The target is the YkgJ family cysteine cluster protein from Fervidicoccus fontis.

Target sequence: MFKFNCLLCGAVCCTFKSEEESPLVFPWEKRRLERLNKSSMFEPYIIYKINNEEIGVLMYRWKIEGRCLFLNREGRCTIHNSKPLSCKMFPLIIGLDDFTLRVSADCEVVKNHINDLETSDPKSSFPAEYPHAMKVFELIIKYDREAKKKGWNREIFKKEYSAHRIIDIDNLIKI

Starting binder: MTEREEEEQEVIELLETAEEMLEETKKESSKKKKSEKFPGGIGLNREEVLEEIIEMLEERLEKLFG

Modelled complex:
């Protein structure tokens, strides 16, 4: 059985070396994480450009540098049942630019089973994580469909948008 | 509409959207060399992701029909 396990010394999924490795979360997940720990920090990442003054945020980057705030001393997540989808689907990750599903090379469990993974597909190798990844894709498609009706294009957040008014997408589009 | 009919309509619309995305992707692939099946060696490329989503939605729709 392939079982993802986050160890204290090998808690790579909860210990981040760079901003790009931090999880992506939907706005309602961000708000939940903020309620659970007000030291949680986020920045817009996937957005829709609404006009020259406003952006709608589809997903935030959860800014975790080093040890996750919810990782206990035993190396386990203290919010296991309330994890965002990006954490539930780890080590599966989404390629944002090309709408792909990838497997994190930083996961020690993945490294230890690399030969098995090269001969199988993600659905078979990650049966617990795969449905969560598919849910993320489904949500993105739903919001993209509604945004298209409004004439809003999906973009990666850029520095020039830092002066824009930021609105959570679920306040703009009801799905 | 009934709750079942509303859910059915939403799944149909989502399926149509996913199929449109897949068709667009296939047109772009036909104009370029095919990409590797597993970008980075392991995973699903865009076409494979969309095909899995479409299959999932078709299964969901079948359950709604009975």

None of these binders has been made or tested; their structures and binding effects are all computed.

The first trial makes three edits to the binder: p.Gly40Arg, p.Gly43Leu and p.Glu52Asn. Gly40 has no lasting contact, Gly43 grazes target Leu101 and Pro122, and Glu52 hydrogen-bonds to target Tyr130 (residues numbered above 66 are always the target's). With these edits, the binder ends up binding better in the prediction and becomes the working design. Leu43 forms a backbone hydrogen bond with Leu101 and rests against Arg102, Val103, Pro122 and Phe126, while binder Gly41 pairs with the backbone of Val103. Asn52 keeps the bond to Tyr130, and Arg40 brushes Ile114. Closer pairing of the binder's loop with the target strand probably helps, though no edit is tested alone.

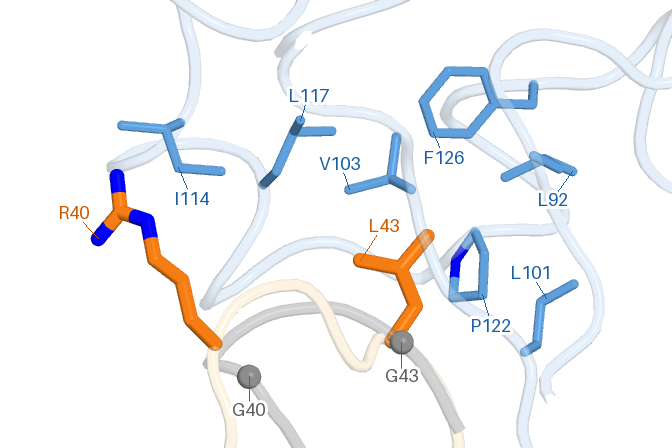
The p.Gly43Leu and p.Gly40Arg edits, old residues in gray and new in orange, with target Leu101, Val103, Ile114 and Pro122 in blue. Here and below, any dashes link polar atoms that lie close in one sampled model; the text follows the consensus of the predictions, so the two can differ.

The next trial combines p.Leu14Val, p.Asn45Ser and p.Asn52Glu. Leu14 lies against target Glu138, Ile141 and Lys142, Asn45 skims Phe99 and Thr100, and Asn52 bonds to Tyr130. Within the binder, these changes hardly alter predicted affinity and are not kept. Val14 retains only Lys142, while the other two keep their partners. A smaller hydrophobic residue seems tolerable at 14, and either side chain at 52 can accept a hydrogen bond from tyrosine.

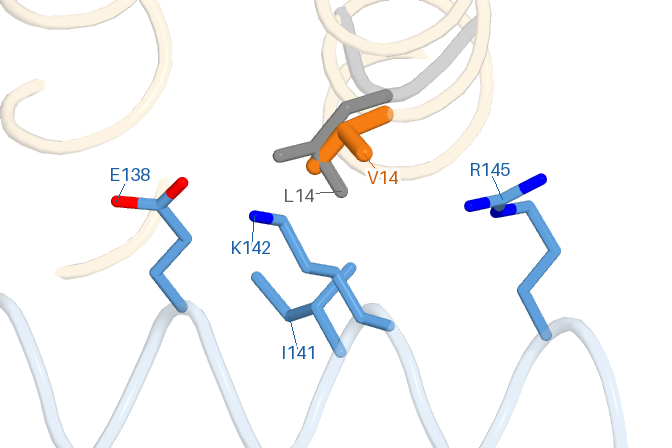
The p.Leu14Val edit with target Glu138, Ile141, Lys142 and Arg145.

The edits p.Leu43Met, p.Leu44Phe, p.Leu50Asn and p.Arg60His follow. Both loop leucines bond to the backbone of target Leu101, Leu50 touches Phe99, and Arg60 forms a salt bridge with Glu138. In essence, this set pushes predicted binding sharply downward. The binder shifts: Phe44 spreads across the strand, but Met43 loses its backbone bond, Asn50 leaves Phe99 and His60 scarcely reaches Glu138. Weakening several anchors at once likely explains the drop.

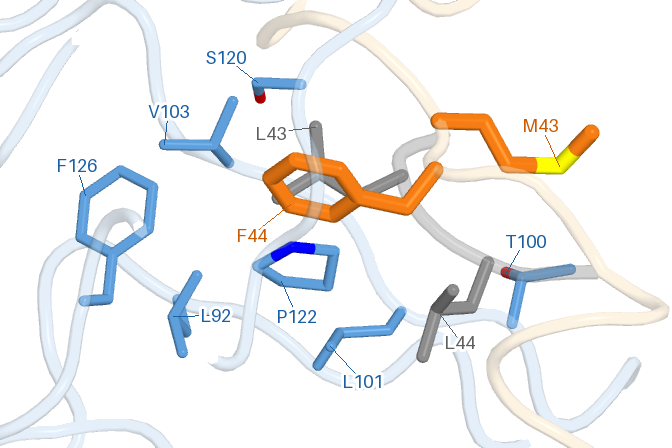
The p.Leu44Phe and p.Leu43Met edits with target Leu92, Leu101, Val103 and Phe126.

In the binder's second helix, p.Arg46Phe, p.Val49Ala and p.Ile53Phe come together. Arg46 touches target Phe99, Val49 meets Phe99, Thr100 and Phe137, and Ile53 meets Met134 and Phe137. As for this trio, the binder is predicted to end up binding far worse. It cannot be placed reliably, so its new contacts are unknown. Two rigid rings may crowd the hydrophobic surface while alanine leaves a gap.

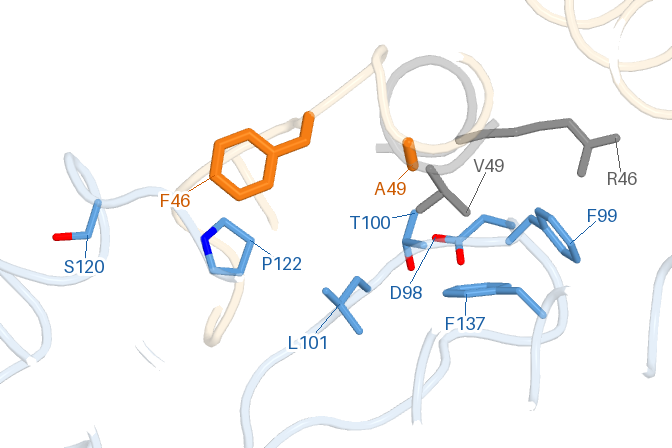
The p.Arg46Phe and p.Val49Ala edits, overlaid on the working design's pose, with target Phe99, Thr100 and Phe137.

Next come p.Glu13Ser, p.Leu14Pro and p.Leu44Glu. Glu13 grazes target Arg145, Leu14 sits against the same target helix, and Leu44 contacts Leu101 and Pro122. These changes decrease the binder's predicted affinity. Ser13 hydrogen-bonds to Arg145 and Glu44 to Tyr130, while Pro14 touches only Lys142. Proline may distort the first helix, and a carboxylate is probably costly among nonpolar neighbors.

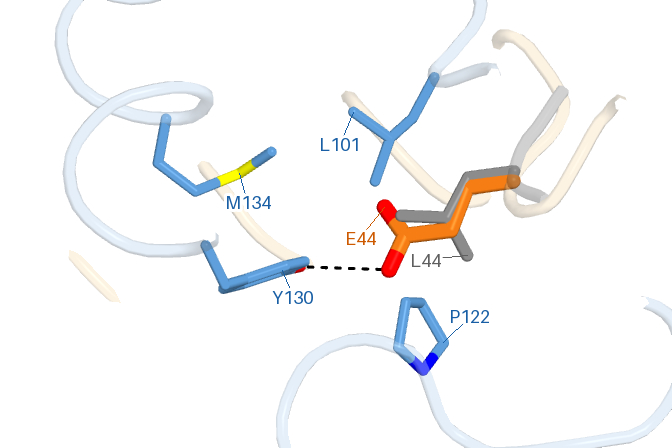
The p.Leu44Glu edit with target Leu101, Pro122, Tyr130 and Met134.

Another trial joins p.Leu44Glu to p.Glu10Met, p.Leu14Ala and p.Arg40Ile. The leucines start with the same contacts, Glu10 has no stable partner, and Arg40 brushes target Ile114. Overall, the edits push modelled binding downward. Met10 reaches Ile175, Ile40 finds no partner, and Ala14 keeps only Lys142. Glu44 again bonds to Tyr130 but lies near the negative Asp121. Repulsion and reduced packing plausibly outweigh the new bond.

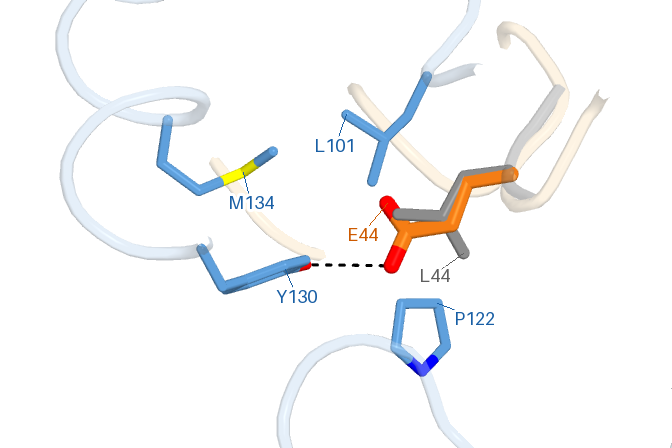
Target Leu101, Pro122, Tyr130 and Met134 around the p.Leu44Glu edit.

The following set is p.Thr17Glu, p.Met21Leu, p.Asn45Trp and p.Leu50Tyr. Thr17 contacts target Ile141 and Arg145, Met21 spans Phe99 and Ile141, Asn45 skims Phe99 and Thr100, and Leu50 meets Phe99. Here the binder ends up binding far worse in the prediction. No dependable arrangement emerges to explain this, although two bulky aromatics near Phe99 might obstruct docking.

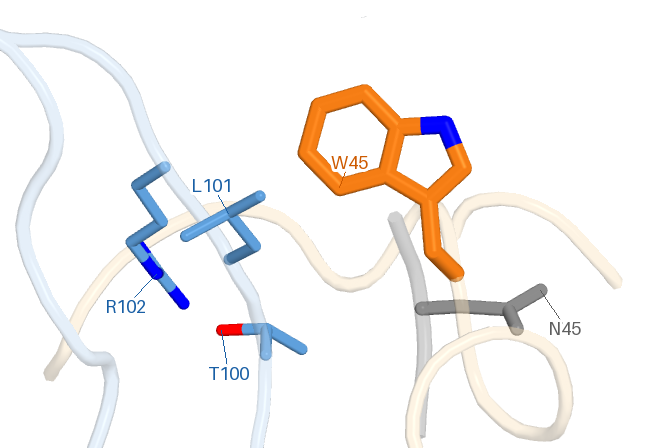
The p.Asn45Trp edit, overlaid on the working design's pose, with target Thr100, Leu101 and Arg102.

Of the residues replaced in p.Glu8Ile, p.Lys34Arg, p.Asn45Ser and p.Phe65Arg, only Asn45 touches the target, lightly, at Phe99 and Thr100. Within the binder, these changes increase predicted affinity, and all four enter the working design. Ser45 makes the same faint contacts, and the others make no steady ones. The contacts do not explain the gain, and p.Asn45Ser also appears in an earlier neutral set.

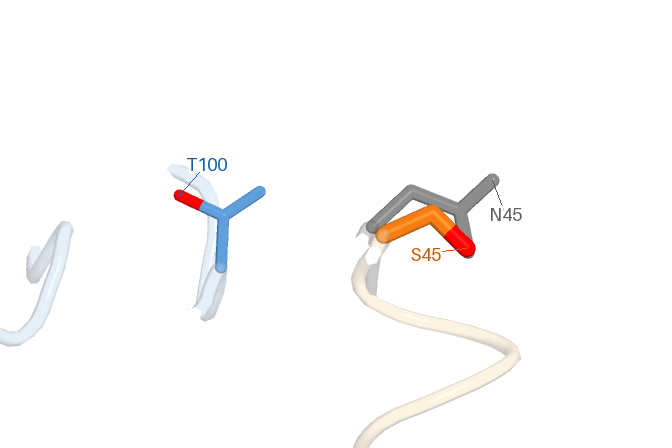
The p.Asn45Ser edit beside target Thr100.

This design receives p.Met21Trp, p.Arg40His, p.Ile42Tyr and p.Arg46Leu. Met21 touches target Phe99 and Ile141, Arg40 now bonds to Asn115 and Glu118, Ile42 lies on Thr100 and Arg102, and Arg46 meets Phe99. On balance, the edits move predicted binding neither way and are not kept. Trp21 adds Phe137, Ile140 and Arg154, and Leu46 adds Phe137. However, His40 loses the polar bonds, Tyr42 loses Arg102, and binder Val49 leaves Phe99 and Thr100. Gains and losses may cancel.

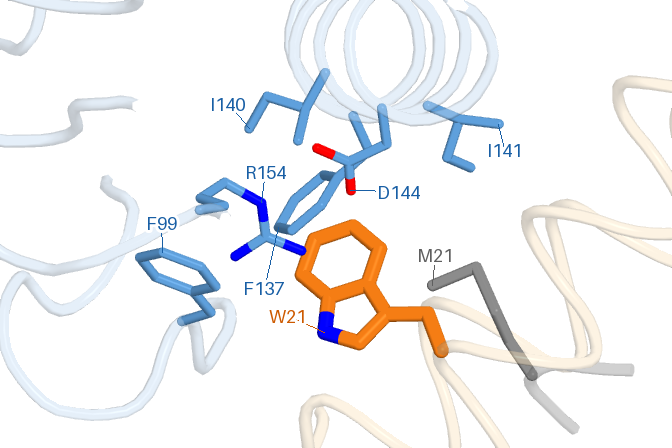
The p.Met21Trp edit with target Phe99, Phe137, Ile140, Ile141 and Arg154.

The edits p.Ser30Arg, p.Lys31Arg and p.Lys32Leu fall where the first helix ends, at residues without lasting target contacts. As for these, the binder is expected to bind about as well as before, and the working design stands. The new side chains also stay free. Binder Arg34 and Phe38 meet target Glu118 as Arg40 and Gly41 release it, perhaps an even exchange.

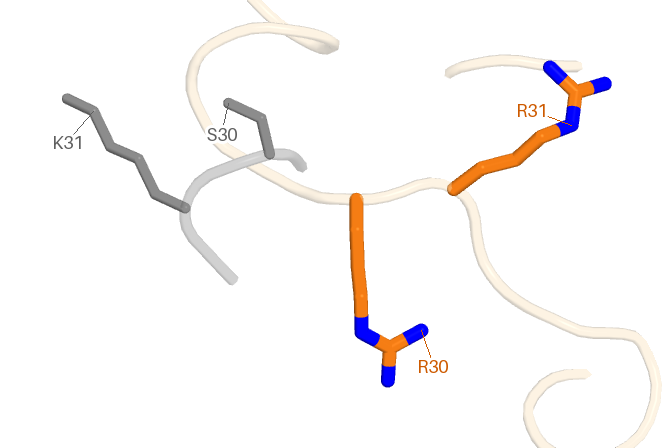
The p.Ser30Arg and p.Lys31Arg edits, with the earlier binder overlaid on the new pose and no target residue near enough to show.

Next are p.Glu10Asp, p.Leu44Val and p.Leu50Glu. In the working design, Glu10 forms a salt bridge with target Arg145, Leu44 contacts Leu101 and Pro122, and Leu50 touches Phe99. These changes greatly decrease the binder's computed affinity. Yet all three positions keep their partners, and Asp10 adds a bridge to Lys142, although binder Leu43 leaves Pro122. The contacts hardly account for so large a loss; placing a charge against Phe99 is one possible cost.

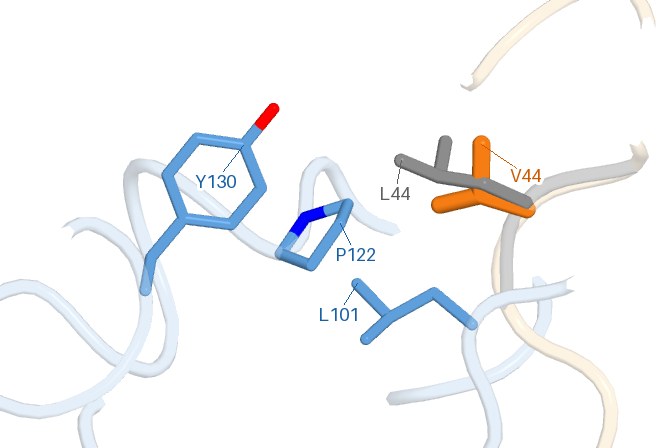
The p.Leu44Val edit with target Leu101, Pro122 and Tyr130.

A further trial makes p.Leu14Asp, p.Leu43Tyr and p.Asn52Gln. Leu14 contacts target Glu138, Ile141 and Lys142, Leu43 nestles among Val103, Pro122 and Phe126, and Asn52 bonds to Tyr130. Together, the edits push predicted binding downward. Asp14 forms salt bridges with Lys142 and Arg145 but leaves Glu138 and Ile141, Tyr43 adds a hydrogen bond to Ser120, and Gln52 keeps Tyr130. The new polar contacts may not repay the lost packing at 14 and the bonds that binder Arg40 gives up.

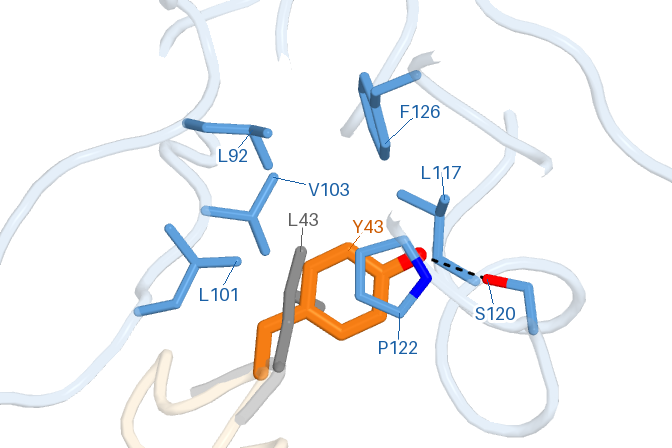
The p.Leu43Tyr edit with target Leu92, Val103, Ser120, Pro122 and Phe126.

Then come p.Ile42Leu, p.Leu43Lys and p.Leu50Phe. Ile42 rests on target Thr100 and Arg102, Leu43 pairs with the backbone of Leu101, and Leu50 touches Phe99. The binder ends up binding worse in the model. Leu42 pairs with the backbone of Val103 and Phe50 adds Ile141, but Lys43 touches only Arg102. Lysine probably suits the leucine's nonpolar niche poorly, costing both packing and the backbone bond.

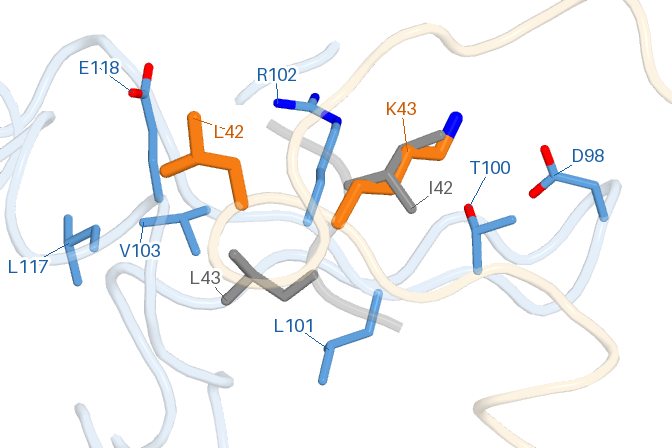
The p.Leu43Lys and p.Ile42Leu edits with target Thr100, Leu101, Arg102 and Val103.

The second helix takes p.Arg46Tyr, p.Ile53Met and p.Arg60Gln. Arg46 meets target Phe99, Ile53 meets Met134 and Phe137, and Arg60 pairs with Glu138 near the positive Lys142. Within the binder, these changes lower predicted affinity. Tyr46 keeps Phe99 and Met53 adds Glu138 and Ile141, but Gln60 loses contact, and binder Met21 and Val49 leave Phe99. The missing salt bridge and poorer coverage of that ring are likely causes.

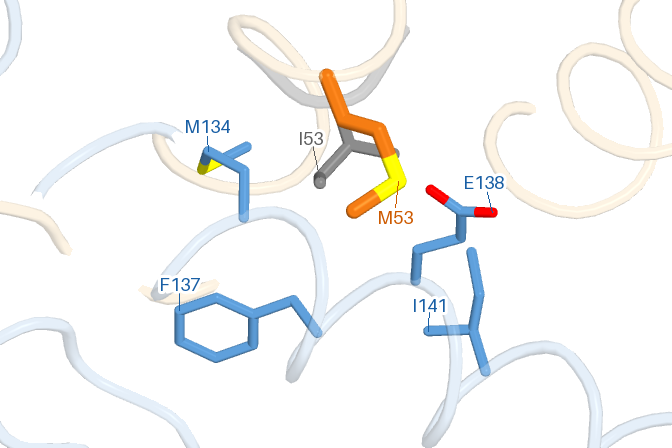
The p.Ile53Met edit with target Met134, Phe137, Glu138 and Ile141.

Four aromatics arrive with p.Leu44Phe, p.Arg46Tyr, p.Leu50Phe and p.Asn52Tyr. Leu44 pairs with target Leu101, Arg46 and Leu50 touch Phe99, and Asn52 bonds to Tyr130. In sum, the set pushes computed binding steeply downward. The binder slides, so that Phe44 pairs with Val103 and Tyr46 takes over Leu101. Phe50 adds Ile141, and Tyr52 loses the bond to Tyr130. The added bulk seems to force a less favorable alignment along the strand.

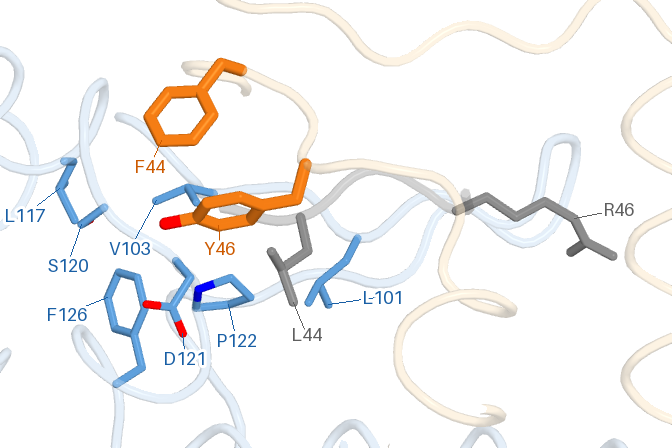
The p.Arg46Tyr and p.Leu44Phe edits with target Leu101, Val103, Leu117 and Pro122, the earlier binder overlaid on the new pose.

The edits p.Arg40Phe, p.Arg46Ile and p.Met56Phe are tried together. Arg40 bonds to target Asn115 and Glu118, Arg46 touches Phe99, and Met56 grazes Met134 and Glu138. As for this set, the binder is predicted to end up binding worse. Phe40 lies on Ala105 and Ile114, Ile46 keeps Phe99, and Phe56 settles on Met134. This packing may not offset the lost polar bonds, or binder Leu14 leaving Ile141 and Met21 leaving Phe99.

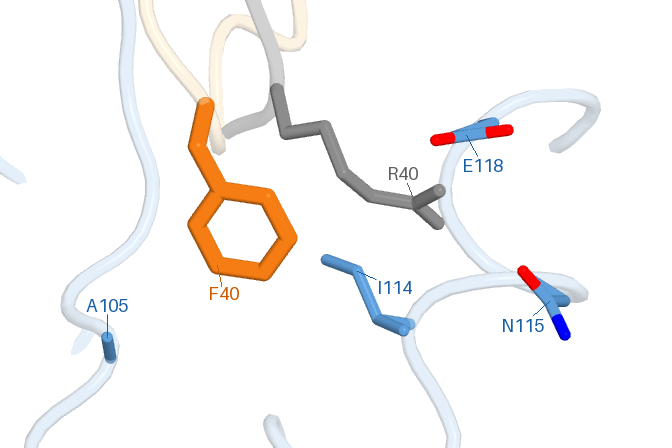
The p.Arg40Phe edit with target Ala105, Ile114, Asn115 and Glu118.

The best design overall carries p.Gly40Arg, p.Gly43Leu and p.Glu52Asn, together with p.Glu8Ile, p.Lys34Arg, p.Asn45Ser and p.Phe65Arg. It is predicted to bind better than the starting binder, through a confidently modelled interface.

Final binder: MTEREEEIQEVIELLETAEEMLEETKKESSKKKRSEKFPRGILLSREEVLENIIEMLEERLEKLRG

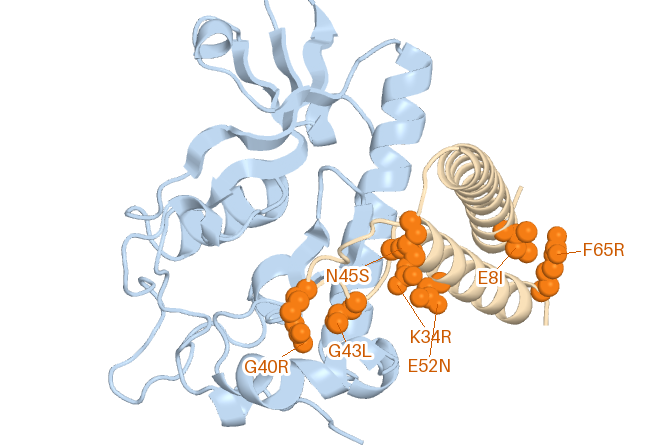
The final complex, with the target pale blue, the binder pale orange and side chains that differ from the start as orange spheres.

For this target, the predictions favor a binder loop whose backbone at 41, 43 and 44 pairs with target Leu101 and Val103, with leucines at 43 and 44 covering the nonpolar surface around Pro122. On the binder's helices, they favor moderately sized hydrophobic residues, Leu14, Met21, Val49, Leu50 and Ile53, against the patch formed by target Phe99, Met134, Phe137 and Ile141, supported by binder Thr17 and Arg46. The favored polar contacts are a hydrogen-bonding side chain at 52 for Tyr130, Arg60 for Glu138, and Glu10 for Arg145; the bonds made by Arg40 appear replaceable.

Because the edits come in groups, individual preferences remain inferences. Valine at 14, tryptophan at 21 and leucine at 46 appear tolerated. The predictions disfavor sets that put charge at 14, 43, 44 or 50, place proline in the first helix, remove Arg60, or crowd the second helix with aromatics, even when those sets create new contacts.